# Fitting an antibody to an AraC-type domain

How does a binder satisfy a surface where acids, arginines, histidines and greasy side chains lie close together? Polar groups need partners to replace the water they lose, while hydrophobic ones need a snug cover. That is the problem facing an antibody Fv against this AraC-type arabinose-binding/dimerisation domain-containing protein. All structures and binding effects here are computed, not measured.

Target: MLCDVQALTGESPDSSAVLWKLAESGRQLDANLIRLPAGEHIATHAEPDLDVLVLVVTGDGVMNTPAEPLPLTAGVLLWLPHGSTRSITAGPGGLAYVTVHRRRPGMQIRRRSDPTP

Starting antibody: VH: QVQLQQSGPRLVRPSQTLSLTCAISGDSISNPFYSWSWIRQSPSRGLEWLGRTLNLESWRNDYAVSVKSRITVNPDTSRNQFTLQLNSVTPEDTALYYCARMPLVLRANSPTNRDYWGQGTLVTVSS VL: QSALTQPASVSGSPGQSITISCTGTSSDIGRYNSVNWYQQHPDKAPKVLLYEVSYRASGVSSRFSGSKSGNTASLTISGLQAEDQADYHCSSFTSSESFVFGGGTKLTVL

Folding the sequences together gives this model.
């Protein structure tokens, strides 16, 4: 067992925090448990190279994308394909979520005909 | 108090690599809720964002399309600094170069919504 | 030739309200809520006034406000003061996953 995400989010800091990060030696994945207090906003950004899974653990919020805004509530699981753009606003209950993505292994050589995910 | 102190050469010859360093005091380069940018300014081009490093979900760099083939931004956690390397420079790269810390996480009327800029380095590219 | 279009200059008298526009495309301002506004006095680094369209930076007066509609963002300065005389820049995130700036606007307070 790596951690208890519900127990970690039960603590109430006054600011945004990375409550837990996967740090296992030899890992192929990275993961983070992130908390945003009520009303905090992560500015618009993209992840050009990595698909990201987002699991909402507690609270509420909105993920803004160029398409429709996505409501965030506990138990929501999102897939964000690489190159997708988003911002995140925590709602009145704050927001805690887990991100999971491929570890950046350094430079990879791609063949011209490789399919795009 | 956050301060950004720039260093590096002010004269670079064409085809060489421009290298600048931004040393950080009063915060950590690893702080996940800020990004660390290089921005330049010239009379002919105005302000240009060149790239940034950040560590929100993992360390990554974002680069401007216009320089993407020539630029590298490197965080150095042991020295608490970040660098700019711009390869194959031409006279069009002559500019006043800034480093800056920009918030990624915003809250209305919050002291965390403050940007910090280095002092600027005027870099001339000429033979 | 910047990616975002700003008027080269605007002017106003003390106490007036003025608006500076920043026009982009459906690939930047029209697509994202990511406009930042910067104030720059002569011989100084820029400083951010507003992030993400309307989030005011620390210590910035409520006289500065921001909005956008379609492909155009606007900075409004109410109660114009002599110290507001400066250059003003806008920026936006783009679909090419970078940031671009406007050409800048010189504000003169008469």
């Amino acid at each position: 067992m790596l951690c208890d995400v519900q127990a970690l989010t039960g603590e109430s800091p006054d600011s945004s925090a990375v409550l837990w990060k996967l740090a296992e030696s030899g890992r192929q994945l990275d993961a983070n448990l992130i908390r945003l207090p009520a009303g905090e906003h992560i500015a618009t950004h993209a992840e050009p190279d990595l698909d990201v899974l987002v699991l909402v653990v507690t609270g509420d919020g909105v993920m803004n994308t160029p398409a429709e805004p996505l409501p965030l509530t506990a138990g929501v699981l999102l897939w964000l394909p690489h190159g997708s753009t988003r911002s995140i606003t925590a709602g009145p209950g704050g927001l805690a979520y887990v991100t999971v993505h491929r570890r950046r292994p350094g430079m990879q050589i791609r063949r011209r005909s490789d399919p795009t995910p | 108090q956050v301060q950004l102190q720039q260093s590096g050469p002010r004269l670079v010859r064409p085809s060489q690599t421009l290298s600048l360093t931004c040393a950080i005091s009063g915060d950590s380069i690893s702080n996940p809720f800020y990004s660390w940018s290089w921005i330049r300014q010239s009379p002919s081009r105005g302000l240009e964002w060149l790239g940034r490093t950040l560590n929100l979900e993992s360390w990554r760099n974002d680069y401007a399309v216009s320089v993407k083939s020539r630029i590298t931004v490197n965080p150095d956690t042991s020295r608490n600094q970040f660098t700019l390397q711009l390869n194959s420079v031409t006279p069009e790269d002559t500019a006043l170069y800034y480093c800056a810390r920009m918030p990624l996480v915003l809250r209305a009327n919050s002291p965390t919504n403050r940007d910090y800029w280095g002092q600027g380095t005027l870099v001339t590219v000429s033979s | 030739q910047s990616a975002l279009t700003q008027p080269a200059s605007v002017s106003g008298s003390p106490g007036q309200s003025i608006t500076i526009s920043c026009t982009g495309t459906s690939s930047d301002i029209g697509r994202y809520n990511s406009v930042n506004w910067y104030q720059q006095h002569p011989d100084k680094a820029p400083k951010v006034l507003l992030y993400e369209v309307s989030y005011r930076a620390s210590g910035v007066s409520s006289r500065f406000s921001g909005s956008k509609s379609g492909n155009t963002a606007s900075l409004t300065i109410s109660g114009l003061q002599a110290e507001d005389q400066a250059d003003y820049h806008c920026s936006s995130f783009t679909s090419s996953e970078s940031f671009v700036f406007g050409g800048g606007t010189k504000l003169t307070v008469l």

HC and LC mark the antibody's heavy and light chains, each numbered sequentially.

## Candidate 1

Q: HC Leu106 in CDR-H3 packs against target His41 and pairs with its backbone, while LC Arg31 in CDR-L1 touches target Pro66. Do HC p.Leu106Thr and LC p.Arg31Leu reduce affinity?

A: Yes, predicted affinity falls sharply. No reliable bound structure emerges, so neither change can be singled out.

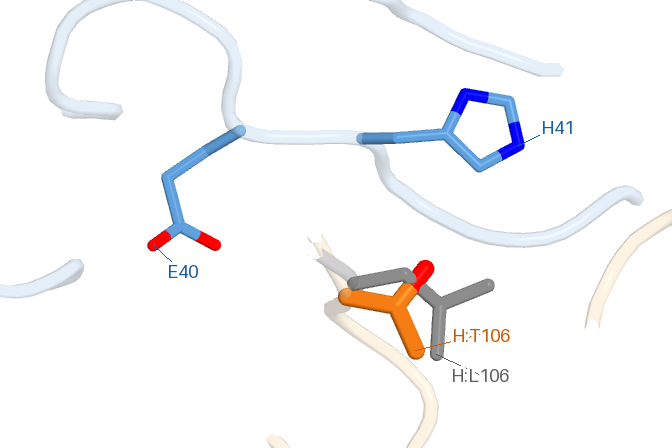
HC p.Leu106Thr, with the old side chain gray, the new one orange, and target Glu40 and His41 blue. These views use one predicted model apiece and draw its polar contacts as dashes; the text goes by what most predictions agree on, which may be fewer bonds.

## Candidate 2

Q: LC Tyr32 in CDR-L1 rests against target Thr44, Pro66 and Thr85. Is LC p.Tyr32Pro enhancing, neutral or detrimental?

A: Strongly detrimental to predicted binding. Proline only grazes target Thr44 and Thr65, and LC Glu52 loses a hydrogen bond to that Thr44. The broad ring probably supports this whole patch.

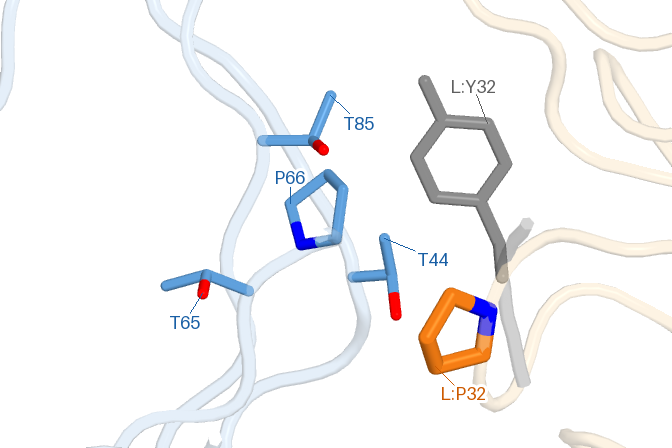
LC p.Tyr32Pro with target Thr44, Thr65, Pro66 and Thr85.

## Candidate 3

Q: LC Tyr55 in CDR-L2 lies against target His41. Briefly, what does LC p.Tyr55Phe do to binding?

A: No appreciable effect is predicted, so the start remains the running best. Phenylalanine keeps the contact, suggesting that the hydroxyl adds little.

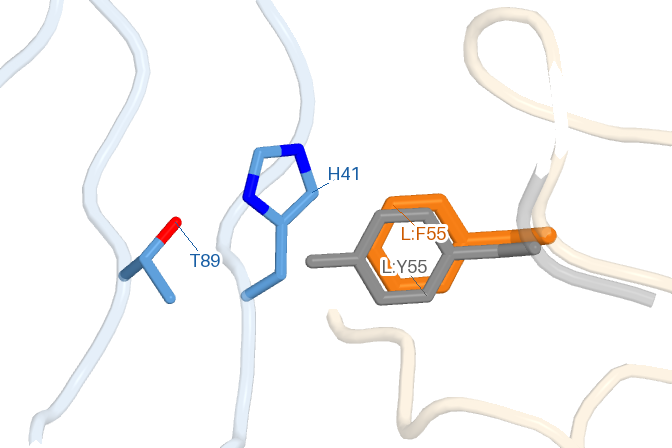
LC p.Tyr55Phe with target His41 and Thr89.

## Candidate 4

Q: HC Leu56 in CDR-H2 brushes target Ile34, Ile42 and His45, and HC Leu104 in CDR-H3 pairs backbones with target Ala43. Do HC p.Leu56His and HC p.Leu104Trp make the binder stickier?

A: No, it is predicted to be less sticky. Tryptophan keeps the backbone bond and adds packing against target Ile42 and His45, while histidine makes only glancing contacts. These contacts do not explain the decline.

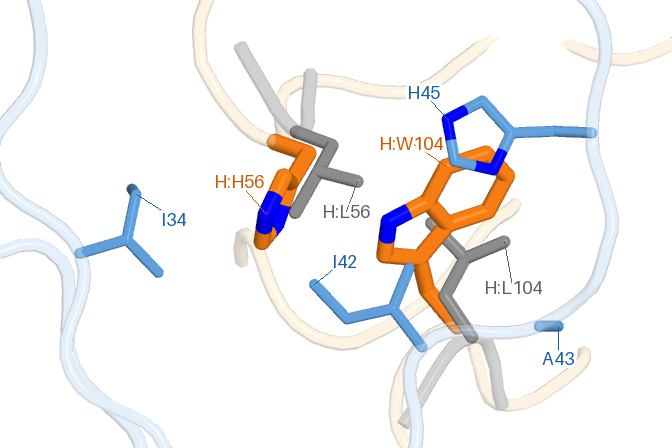
HC p.Leu104Trp and HC p.Leu56His with target Ile34, Ile42, Ala43 and His45.

## Candidate 5

Q: HC Arg60 in CDR-H2 forms a salt bridge with target Glu47 and a hydrogen bond to the target Ala46 backbone. HC Val105 in CDR-H3 touches target Glu40. Which way do HC p.Arg60Tyr and HC p.Val105Leu shift affinity?

A: Downward; predicted affinity drops. Each new residue still touches its glutamate, but tyrosine makes neither of arginine's polar bonds. That loss may outweigh relief from the like charge of nearby target Arg104.

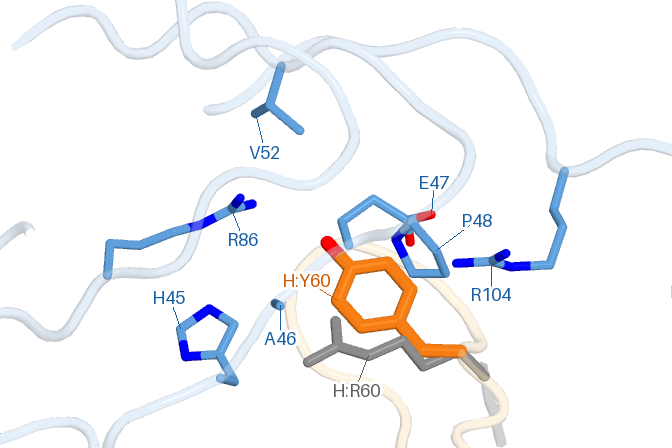
HC p.Arg60Tyr with target Ala46, Glu47 and Arg104.

## Candidate 6

Q: HC Trp59 in CDR-H2 hydrogen-bonds through its backbone to target Arg104, and LC Glu97 in CDR-L3 contacts target Ala46 and Pro48. Do HC p.Trp59Gly and LC p.Glu97Gly reduce affinity?

A: No, they raise predicted affinity, and both enter the running best. HC Gly59 keeps the backbone bond, LC Gly97 has no lasting contact, and HC Ser58 gains a hydrogen bond to target Glu47. Shedding bulk or negative charge may help the loops settle, though either change could be responsible.

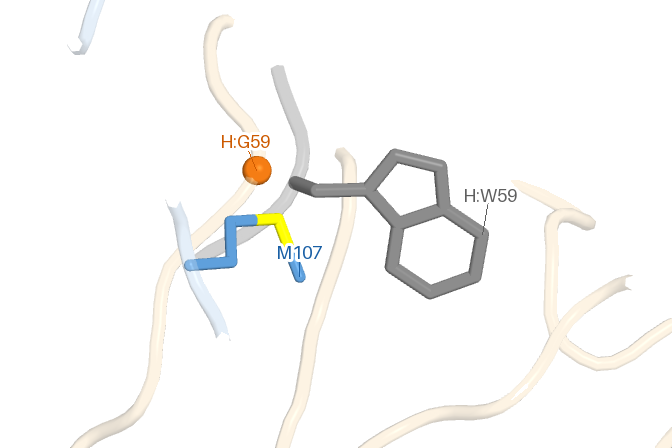
HC p.Trp59Gly with target Met107.

## Candidate 7

Q: HC Arg60 still holds target Ala46 and Glu47, and LC Tyr55 meets target His41. Briefly, how do HC p.Arg60Phe and LC p.Tyr55Thr affect binding?

A: They greatly impair predicted binding. Phenylalanine lies along target Ala46, Glu47 and Pro48 without polar bonds, and threonine finds no stable partner. Packing again seems a poor substitute for the salt bridge, although the lost LC ring may also matter.

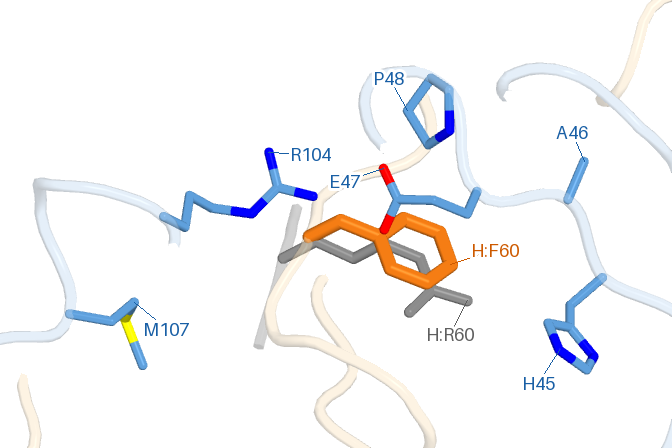
HC p.Arg60Phe with target Ala46, Glu47, Pro48 and Arg104.

## Candidate 8

Q: HC Glu57 in CDR-H2 forms a salt bridge with target Arg86 and hydrogen-bonds to target His45, while its backbone bonds to target Asn32 and His101. HC Leu106 pairs with target His41. Do HC p.Glu57Pro and HC p.Leu106Ile make the binder stickier?

A: No, it is predicted to be far less sticky, with no dependable binding geometry. Proline lacks both the charge and a backbone NH, and isoleucine's branching might disturb backbone pairing.

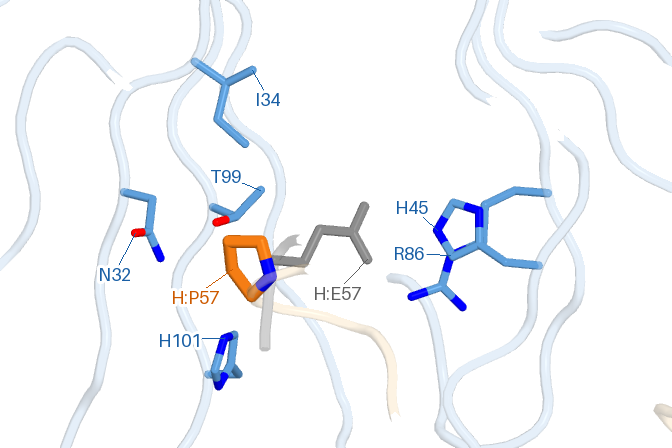
HC p.Glu57Pro with target Asn32, His45, Arg86 and His101.

## Candidate 9

Q: HC Phe33 in CDR-H1 covers target Ser16, Ala17 and Val18. In which direction does HC p.Phe33Ile move affinity?

A: Downward; affinity is expected to drop. Isoleucine merely skims target Ser16, suggesting that this patch needs the ring's reach and flat face.

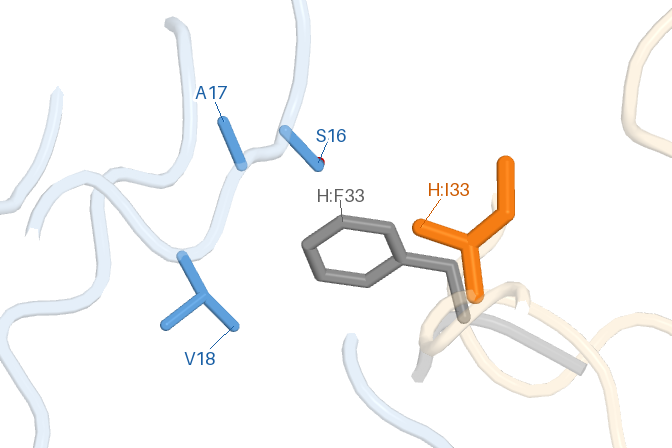
HC p.Phe33Ile with target Ser16, Ala17 and Val18.

## Candidate 10

Q: HC Phe33 covers that same patch, HC Leu104 bonds to target Ala43, and LC Tyr55 touches target His41. Do HC p.Phe33Thr, HC p.Leu104Gln and LC p.Tyr55Leu reduce affinity?

A: Yes, computed affinity falls steeply, and the antibody cannot be placed with confidence. Losing two aromatic rings is a plausible cause, but the effects cannot be separated.

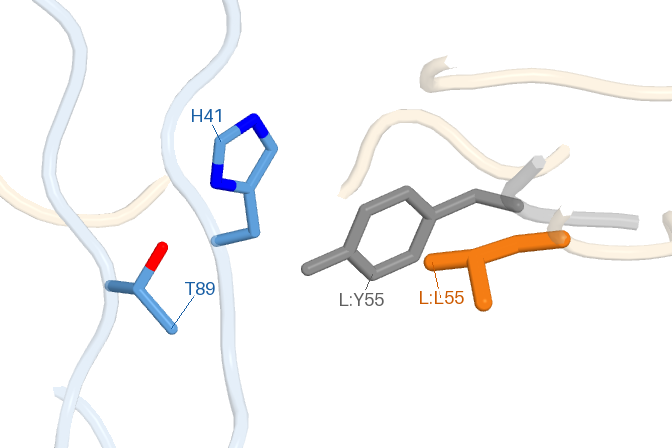
LC p.Tyr55Leu, overlaid on the earlier design's pose, with target His41 and Thr89.

## Candidate 11

Q: LC Ser34 in CDR-L1 sits against target Thr44. Is LC p.Ser34Gly enhancing, neutral or detrimental?

A: Enhancing, by prediction, and it joins the running best. Glycine has only faint contact with target Thr44, and no new interaction explains the gain. Extra room or backbone freedom may help.

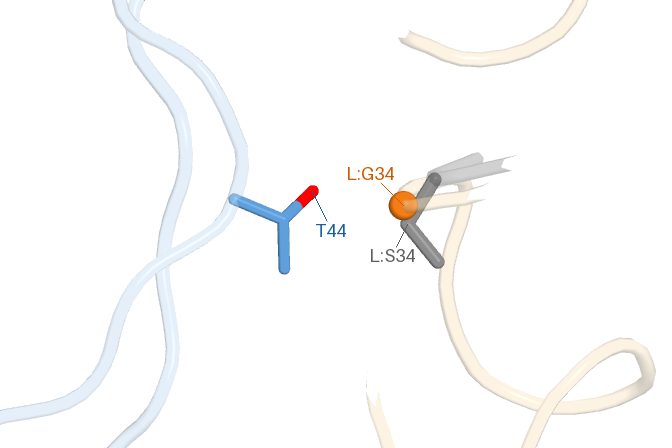
LC p.Ser34Gly with target Thr44.

## Candidate 12

Q: HC Val105 and HC Arg107 in CDR-H3 touch target Glu40, while LC Phe93 in CDR-L3 contacts target Thr44, His45 and Thr85. Briefly, what do HC p.Val105His, HC p.Arg107Ile and LC p.Phe93Leu do to binding?

A: They severely impair predicted binding, leaving no trustworthy complex. Removing a positive charge beside an acid could contribute, as could losing the LC ring.

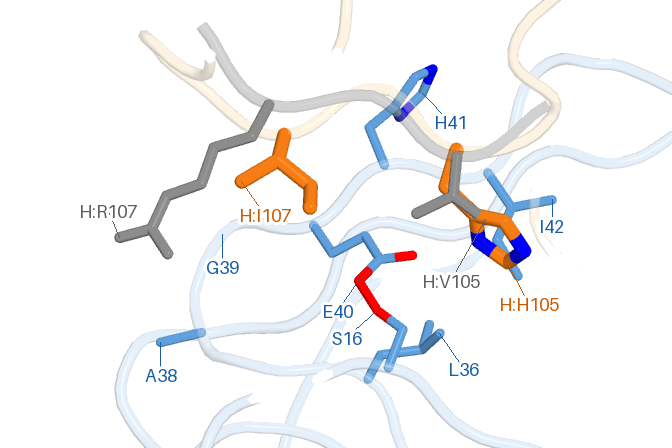
HC p.Arg107Ile and HC p.Val105His with target Ser16, Gly39 and Glu40.

## Candidate 13

Q: HC Tyr34 in CDR-H1 and HC Met102 in CDR-H3 lack persistent target contacts, while HC Val105 touches target Glu40. Do HC p.Tyr34Val, HC p.Met102Ile and HC p.Val105Asn make the binder stickier?

A: Yes, it is predicted to be stickier, and all three carry forward. Asparagine hydrogen-bonds to target Glu40 and touches target Ser16, while HC Phe33 gains packing against target Val18, Ile34 and Ile42. The benefit could come from the new bond, indirect loop reshaping, or both.

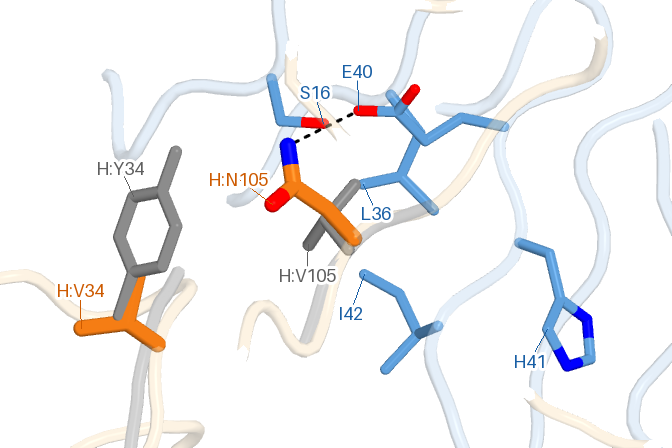
HC p.Val105Asn and HC p.Tyr34Val with target Ser16, Glu40 and Ile42.

## Candidate 14

Q: HC Ser58 in CDR-H2 hydrogen-bonds to target Glu47 and Arg104, HC Leu104 pairs with target Ala43, and LC Tyr55 meets target His41. Which way do HC p.Ser58Ala, HC p.Leu104Arg and LC p.Tyr55Phe shift affinity?

A: Far downward, by prediction. Alanine loses serine's bonds, the other two residues keep their contacts, and HC Phe33 slips off target Ile34 and Ile42. Since the LC change alone is about neutral in candidate 3, the HC changes are the likelier cause.

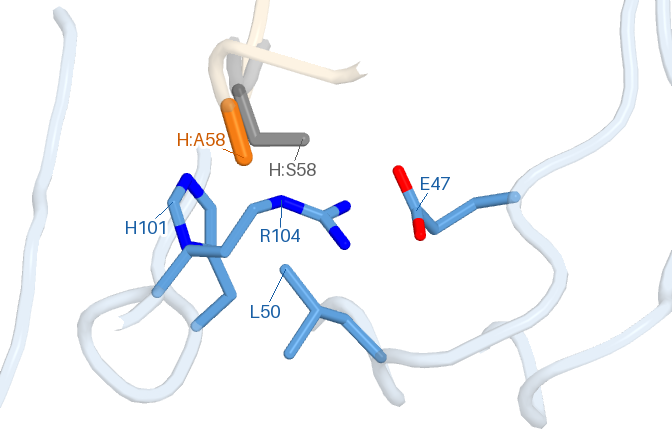
HC p.Ser58Ala with target Glu47, Leu50, His101 and Arg104.

## The overall best

Candidate 13 is predicted to bind far better than the start, with a confidently modelled interface. It carries p.Tyr34Val, p.Trp59Gly, p.Met102Ile and p.Val105Asn in HC, and p.Ser34Gly and p.Glu97Gly in LC.

Final antibody: VH: QVQLQQSGPRLVRPSQTLSLTCAISGDSISNPFVSWSWIRQSPSRGLEWLGRTLNLESGRNDYAVSVKSRITVNPDTSRNQFTLQLNSVTPEDTALYYCARIPLNLRANSPTNRDYWGQGTLVTVSS VL: QSALTQPASVSGSPGQSITISCTGTSSDIGRYNGVNWYQQHPDKAPKVLLYEVSYRASGVSSRFSGSKSGNTASLTISGLQAEDQADYHCSSFTSSGSFVFGGGTKLTVL

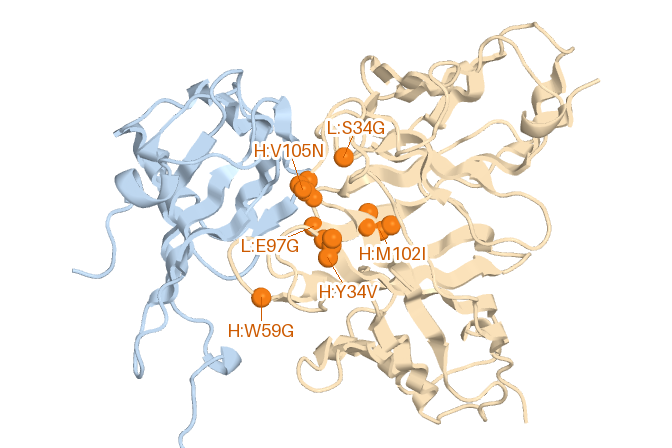
The final complex, with the target pale blue, the binder pale orange, and side chains that differ from the start as orange spheres.

## What this target wants

The predictions favor matched polar groups in CDR-H2: HC Glu57 opposite target Arg86, with HC Arg60 and the HC Ser58 hydroxyl engaging target Glu47. In CDR-H3, they favor HC Leu104 and HC Leu106 pairing with the target backbone, and HC Asn105 and HC Arg107 beside target Glu40. These preferences rest on combined changes, so each is tentative.

Single changes support aromatic rings at HC Phe33 and LC Tyr32, and either tyrosine or phenylalanine at LC position 55. Glycine is favored at LC position 34 and, as a pair, at HC position 59 and LC position 97.

The predictions argue against stripping away those contacting rings, trading salt bridges for packing, or putting proline at HC position 57 or LC position 32.